# Reshaping a minibinder for an Anaplasma head-tail connector protein

A tryptophan on a helix, close to an open strand edge, is the landmark of this site on the phage gp6-like head-tail connector protein from Anaplasma. A 71-residue minibinder was changed step by step against it, each trial building on the best design so far, called the parent. Every structure and outcome here was computed, and none was measured at the bench.

Target sequence: MMENSVFQILRKSSSKEFPVSLEDAKLFLGINNNKEDALLRNLISISTEYAQWYIERSLMQQTWQLSYSGEVVPKKIYLPFGPLISVTSVNTTSAGDEKVAIKSNNYCIDMLRSSIELSSCLNSVRVEIVYSAGYLAPEIIPAQVRHGILHHTAISYKNRSNVDIKHMTFLKEMYLPFRELKLVL

Starting binder: GYSDLDPLFEDYDFKYESEDGETVFYAKYEDGIYKIYLFYKDKVVIMKFPKKKKYTDEELIKLAKEIVKDL

The two are predicted to dock like this:
């Protein structure tokens, strides 16, 4: 029975660091001064968010909370916006509103598939999973994704408000091979 | 501006943006299921839930505001 099932994902925190540095962007653009640093940082931030949302992966380390509510909590749960780094906590709630922290020996993590399998969740109507995802360092991020962010920053810098659909199509094509497969739809 | 990211635009049939620009909300209703994205400052909420009857626009705006209150 699928009625009243609610699935929620919350980004609790994000990194202050970006996949590409201000200096990387300046070198890419041939800029040798600091007059437009604030603009460039903003453009890097926007380009990074675009890449993350298009490919559905956390690029820098981020903390997420996944919540599922329903008649029966699924035994196996996919943790989106991978790659998965670690699971911080798993909490379940019973129909009587009793909240229970599930110890790590009562669940299994599949790091490759970014999923978690709960050993004992009998009578639970809600689960909350807090986890970290992303790449541990910018140089671990696929180079084509980092290059796409640099290119997006440059497009925005050179064109300001005149970024058009052709520019965005090119970026999508660069990112397409790195989009997360949704094996659990 | 650029807060409206392309992947979030192409797939949604409703969008709401607050007057102060701090909230951006997207919703899509397909096969009795809503999928929503809500952006509020640096926080993001993605929800998926069943709904037999499609919300009105006013109900969607109310939902967006209720989600923000819990953040």
């Amino acid at each position: 029975m699928m009625e009243n099932s609610v699935f929620q994902i919350l980004r609790k925190s994000s990194s202050k660091e970006f996949p590409v540095s201000l200096e990387d962007a300046k070198l890419f653009l041939g800029i040798n001064n600091n007059k437009e640093d604030a603009l460039l940082r903003n453009l890097i931030s926007i380009s990074t968010e675009y890449a993350q949302w298009y490919i559905e992966r956390s690029l820098m380390q981020q903390t997420w909370q996944l919540s599922y509510s329903g008649e029966v909590v699924p035994k196996k749960i996919y943790l989106p916006f991978g790659p998965l780094i670690s699971v911080t906590s798993v909490n379940t709630t019973s129909a009587g509103d009793e909240k229970v922290a599930i110890k790590s020996n009562n669940y299994c993590i599949d790091m490759l598939r970014s999923s978690i399998e709960l050993s004992s969740c009998l009578n639970s109507v809600r689960v909350e999973i807090v986890y970290s995802a992303g790449y541990l360092a910018p140089e671990i991020i696929p180079a084509q994704v980092r290059h796409g962010i640099l290119h997006h920053t440059a497009i925005s810098y050179k064109n300001r408000s005149n970024v058009d659909i052709k520019h965005m199509t090119f970026l999508k094509e660069m990112y397409l091979p790195f989009r997360e497969l949704k094996l659990v739809l | 501006g650029y807060s409206d990211l392309d992947p979030l635009f192409e797939d949604y049939d409703f969008k709401y943006e607050s007057e102060d620009g701090e909230t951006v909300f997207y919703a899509k209703y397909e096969d009795g299921i809503y999928k929503i994205y809500l952006f509020y400052k640096d926080k993001v909420v993605i929800m998926k839930f069943p709904k037999k009857k499609k919300y009105t626009d006013e109900e969607l705006i109310k939902l967006a505001k209720e989600i923000v209150k819990d953040l």

At the start, V44, I46 and K48 on the binder's fourth strand made backbone hydrogen bonds with target R11, I9 and F7. Binder Y37, F39, V44 and I46 gathered around the target's tryptophan, W53, while the binder's first helix lay against target E49 and Y50.

## Trial 1: K48→R and F49→H

K48→R and F49→H, both on the fourth strand, left predicted affinity about where it was. Arginine kept lysine's backbone hydrogen bond and packing with target F7. Histidine only grazed target S5 and V6, where phenylalanine had rested against V6, and binder I46 lost contact with target W53. These losses apparently cost little, and the parent stayed.

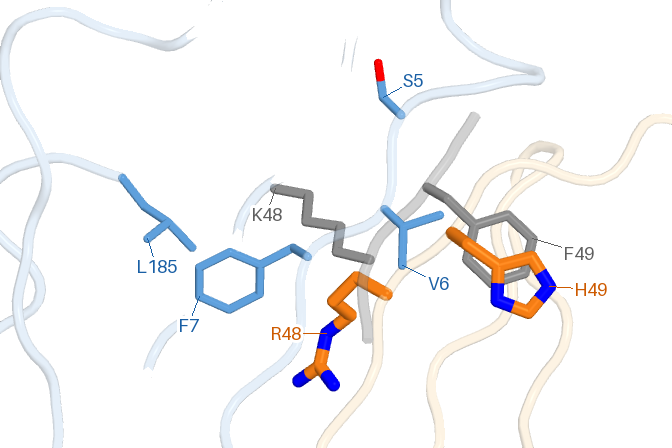
K48→R and F49→H beside target S5, V6 and F7, with old side chains in gray, new ones in orange and target residues in blue. In every panel, a dashed line is a polar contact in that particular model; the text goes by what most predictions agree on, which may be fewer bonds.

## Trial 2: Y2→A and V45→F

Y2→A with V45→F was computed to be roughly neutral and was not kept. Neither residue at loop position 2 held a steady target contact. On the fourth strand, phenylalanine reached target L10 as well as Q8, which valine had already touched. Binder M47 gained target V6 while binder L5 lost target Y50, so the shifts may have offset each other.

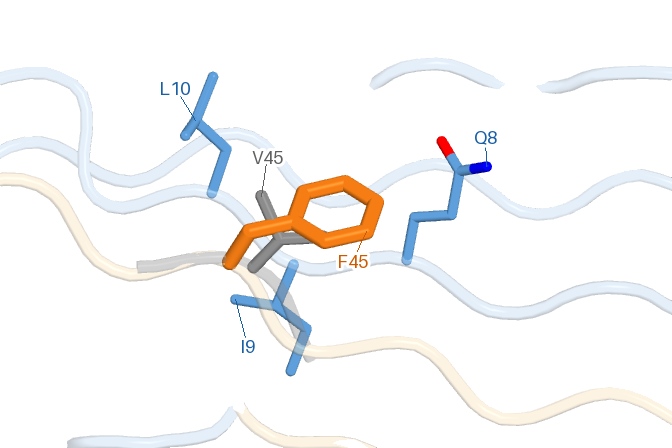
V45→F beside target Q8, I9 and L10.

## Trial 3: I46→R and F49→G

I46→R and F49→G brought a predicted loss and were dropped. In the parent, these fourth-strand residues supplied hydrophobic packing, I46 against target W53 and F81, and F49 against target V6. The variant could not be placed reliably on the target. A charge among aromatic rings and a flexible glycine within a strand are both plausible causes, which this trial could not separate.

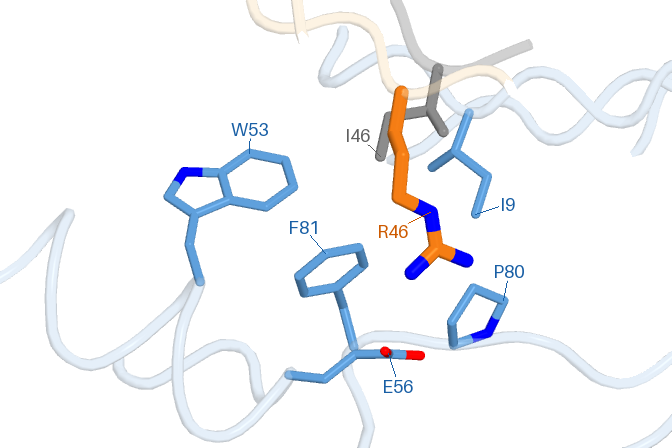
I46→R with target I9, W53, E56 and F81.

## Trial 4: D70→E

D70→E made essentially no difference to the prediction, so the parent stood. This position on the binder's second helix had no lasting target contact before or after, and the longer side chain carried the same charge.

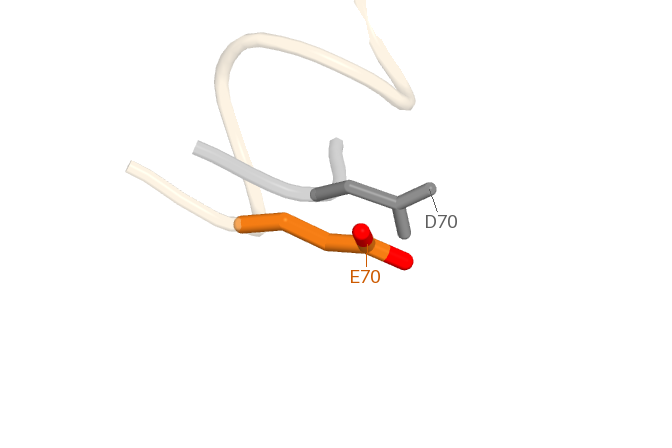
D70→E, with no target residue near enough to draw.

## Trial 5: D4→V and P50→N

With D4→V and P50→N, predicted affinity rose, and the pair entered the parent. Aspartate on the first helix had made no steady contact, whereas valine settled against target I46, a natural hydrophobic partner. On the fourth strand, asparagine only brushed target E3, N4 and S5, where proline had packed. Binder L5 also lost target E49, and the binder's own I46 lost target W53. The valine contact is an appealing explanation, but neither change was tested alone.

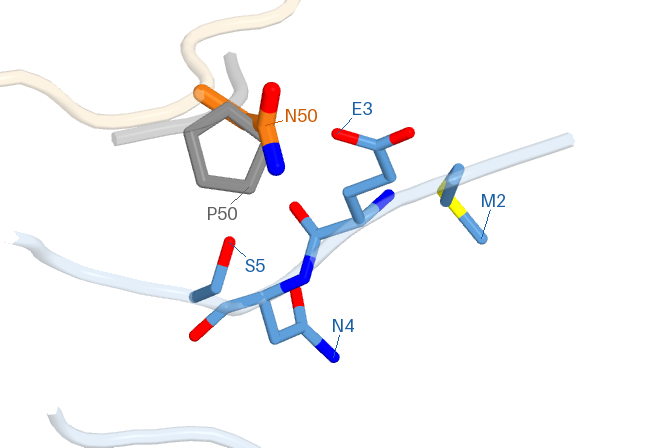
P50→N beside target E3, N4 and S5.

## Trial 6: F49→Y and K52→V

F49→Y with K52→V was expected to reduce affinity, and both were discarded. Tyrosine preserved the fourth strand's packing against target V6. Loop residue K52, initially salt-bridged to target E3, had no steady partner in this parent, while valine reached target N4. Binder N50 even gained a backbone hydrogen bond to target S5. The contacts did not explain the loss.

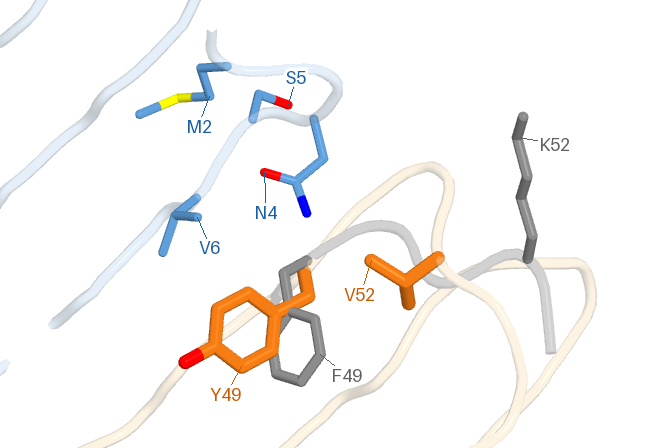
F49→Y and K52→V near target N4, S5 and V6.

## Trial 7: L8→F and I46→T

L8→F and I46→T produced a large predicted loss and were rejected. In the parent, L8 on the first helix nestled among target Y50, W53 and Y54, while binder I46 paired its backbone with target I9 and touched target F81 and L185. No dependable binding arrangement emerged for the variant. Extra bulk at position 8, a smaller and more polar residue at 46, or both could have disturbed this hydrophobic patch.

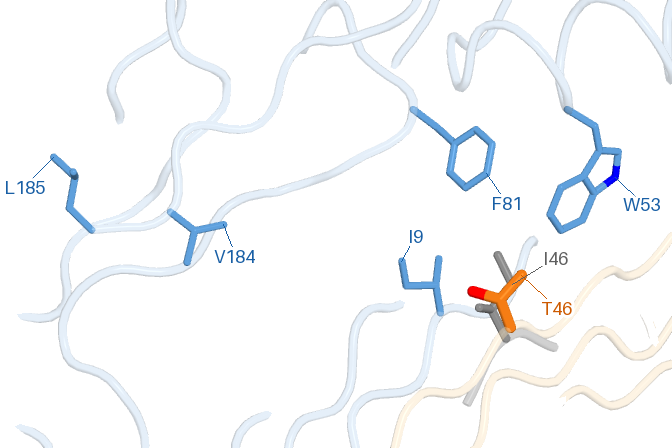
I46→T among target I9, W53, F81 and L185.

## Trial 8: L8→F

On its own, L8→F was computed to be strongly unfavorable, so leucine stayed. Phenylalanine touched the same target residues, Y50, W53 and Y54, and binder I46 regained target W53, so lost contacts were not the explanation. Perhaps the rigid ring fitted this aromatic cluster less well than branched leucine. Since this change sufficed for a large loss, the effect of I46→T remained unknown.

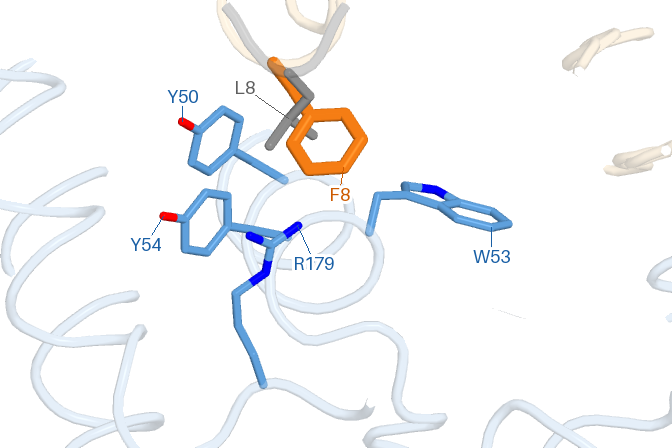
L8→F with target Y50, W53 and Y54.

## Trial 9: V45→A and K52→L

Predicted affinity fell with V45→A and K52→L, and neither was carried forward. Valine on the fourth strand had leaned on target Q8, but alanine merely skimmed target I9 and L10. Loop position 52 had no steady contact either way. Thinner strand packing may have mattered, although this was also the second loss in which binder K52 gave way to a hydrophobic residue.

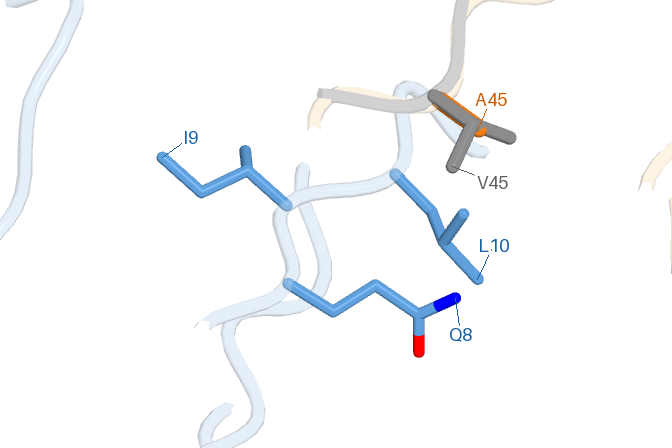
V45→A opposite target Q8, I9 and L10.

## Trial 10: M47→L and N50→H

M47→L and N50→H gave neither a clear predicted gain nor a loss, leaving the parent in place. On the fourth strand, leucine took over methionine's packing against target Q8. Histidine, like asparagine, made only glancing contact around target E3 and S5.

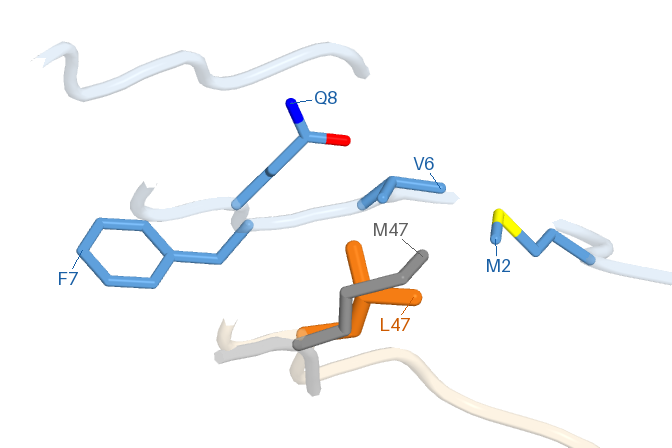
M47→L near target V6, F7 and Q8.

## Trial 11: Y37→F

Y37→F was expected to enhance affinity and became part of the parent. Tyrosine on the third strand had touched target W53; phenylalanine kept that contact and added target V184 and L185. Nearby, binder F9 gained target L185 as binder K48 lost it, binder K35 hydrogen-bonded to the backbone of target V184, and binder I46 packed against target I9. Removing the hydroxyl probably let the target's hydrophobic C-terminal tail settle closer.

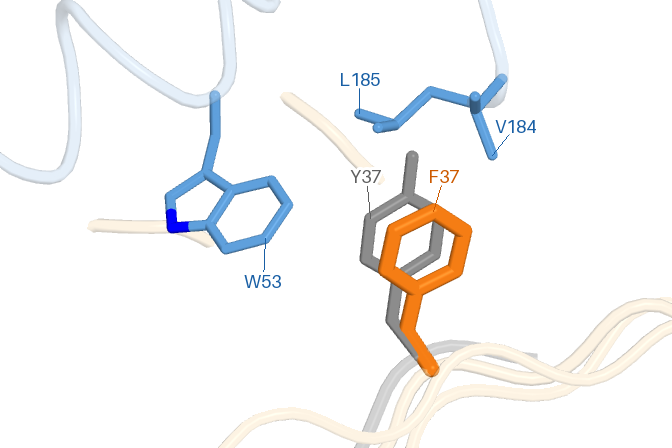
Y37→F with target W53, V184 and L185.

## Trial 12: P7→D and M47→R

P7→D and M47→R delivered a predicted gain, and both were kept. Proline on the first helix had lacked a steady contact. Aspartate packed against target Y50, hydrogen-bonded to it and formed a salt bridge with target K172. On the fourth strand, arginine retained methionine's contact with target Q8, added a hydrogen bond to it and reached target V6, as suits a long side chain with a polar tip. Either change, or both, could account for the gain.

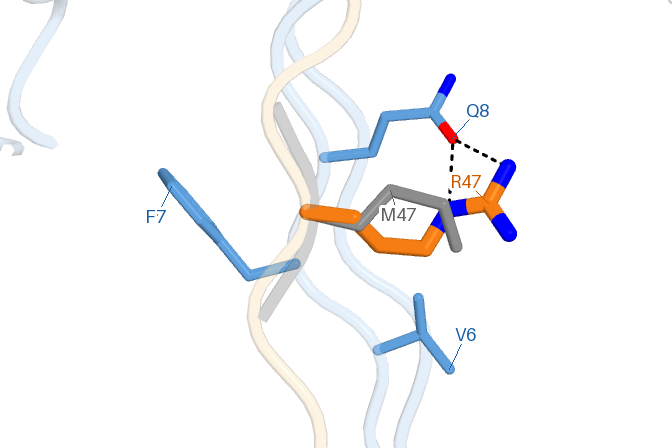
M47→R alongside target V6, F7 and Q8.

## Trial 13: Y2→F

Predicted affinity held about level with Y2→F, which was not adopted. In this parent, the loop tyrosine rested on target E49, while phenylalanine found no stable partner. That peripheral contact seemed to contribute little.

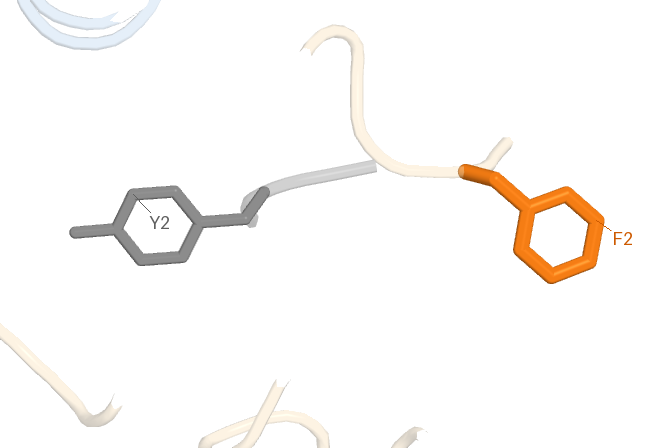
Y2→F, with the old binder laid onto the new pose and no target residue close enough to draw.

## Trial 14: L8→S and K43→H

L8→S with K43→H was computed to be unfavorable and was set aside. Where leucine had packed among target Y50, W53 and Y54, serine scarcely reached Y50. On the fourth strand, histidine gave up lysine's hydrogen bond to the backbone of target K12. Binder V4 gained target Y50 and H152, while binder L5 lost Y50. A small polar residue probably left the aromatic cluster underfilled, though the missing hydrogen bond may share the blame.

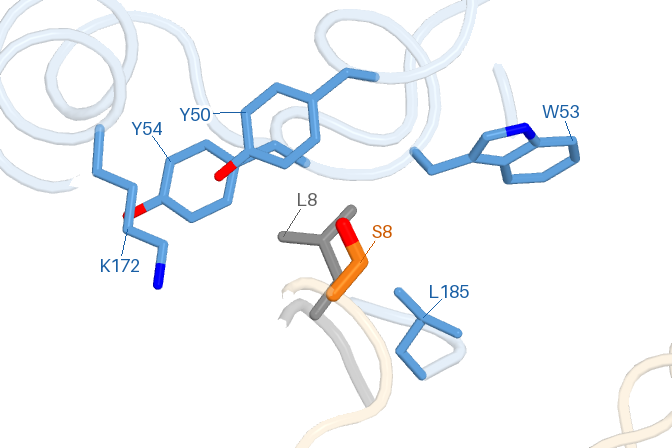
L8→S with target Y50, W53 and Y54.

## Trial 15: F37→L and R47→G

F37→L and R47→G made predicted affinity fall sharply, and the parent was retained. Leucine on the third strand still met target W53 but lost target L185. The target's tail also lost its packing with binder F9 and its hydrogen bond from binder K35, while F9 replaced binder L5 against W53. Glycine surrendered arginine's packing with target V6 and Q8, along with the hydrogen bond to Q8. A looser tail and a stripped, more flexible strand may both have contributed.

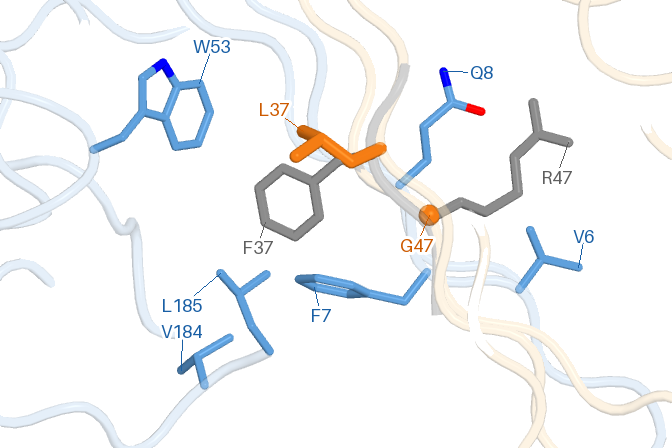
R47→G and F37→L with target V6, Q8, W53, V184 and L185.

## The final design: D4→V, P7→D, Y37→F, M47→R and P50→N

The best design came from trial 12 and included the changes from trials 5 and 11. It showed a large predicted gain over the start, with a confidently modelled interface.

Final binder: GYSVLDDLFEDYDFKYESEDGETVFYAKYEDGIYKIFLFYKDKVVIRKFNKKKKYTDEELIKLAKEIVKDL

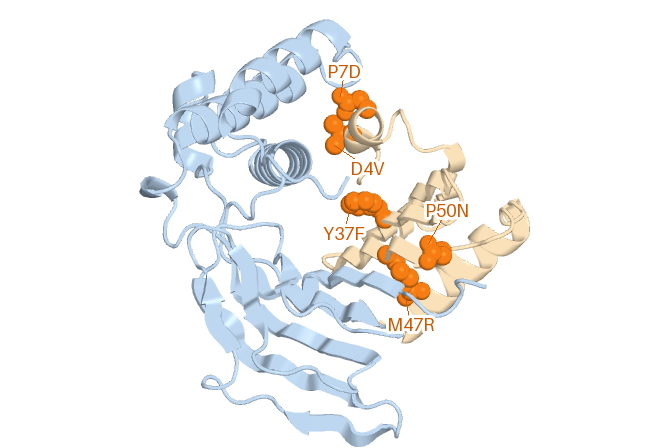
The whole final complex, with the target in pale blue, the binder in pale orange and side chains that differ from the start as orange spheres.

## What this target wants from a binder

The predictions favored a strand whose positions 44, 46 and 48 pair with the backbone of target R11, I9 and F7, together with hydrophobic side chains around target W53, including binder L8, F37, F39, V44 and I46. Shape seemed to matter: leucine at binder position 8 far outperformed phenylalanine, while phenylalanine at 37 beat tyrosine beside the target's hydrophobic tail.

Around that core, the favored design offered valine at binder position 4 to target I46, aspartate at 7 to target Y50 and K172, and arginine at 47 to target Q8, although each arrived with a second change. Binder positions 2 and 70 tolerated the replacements tried.

The predictions argued most directly against phenylalanine at binder position 8. With less certainty, because the changes came in pairs, they also discouraged serine there, polar or charged residues at 46, hydrophobic ones at 52, leucine at 37, and trimming the pairing strand to alanine at 45 or glycine at 47 or 49.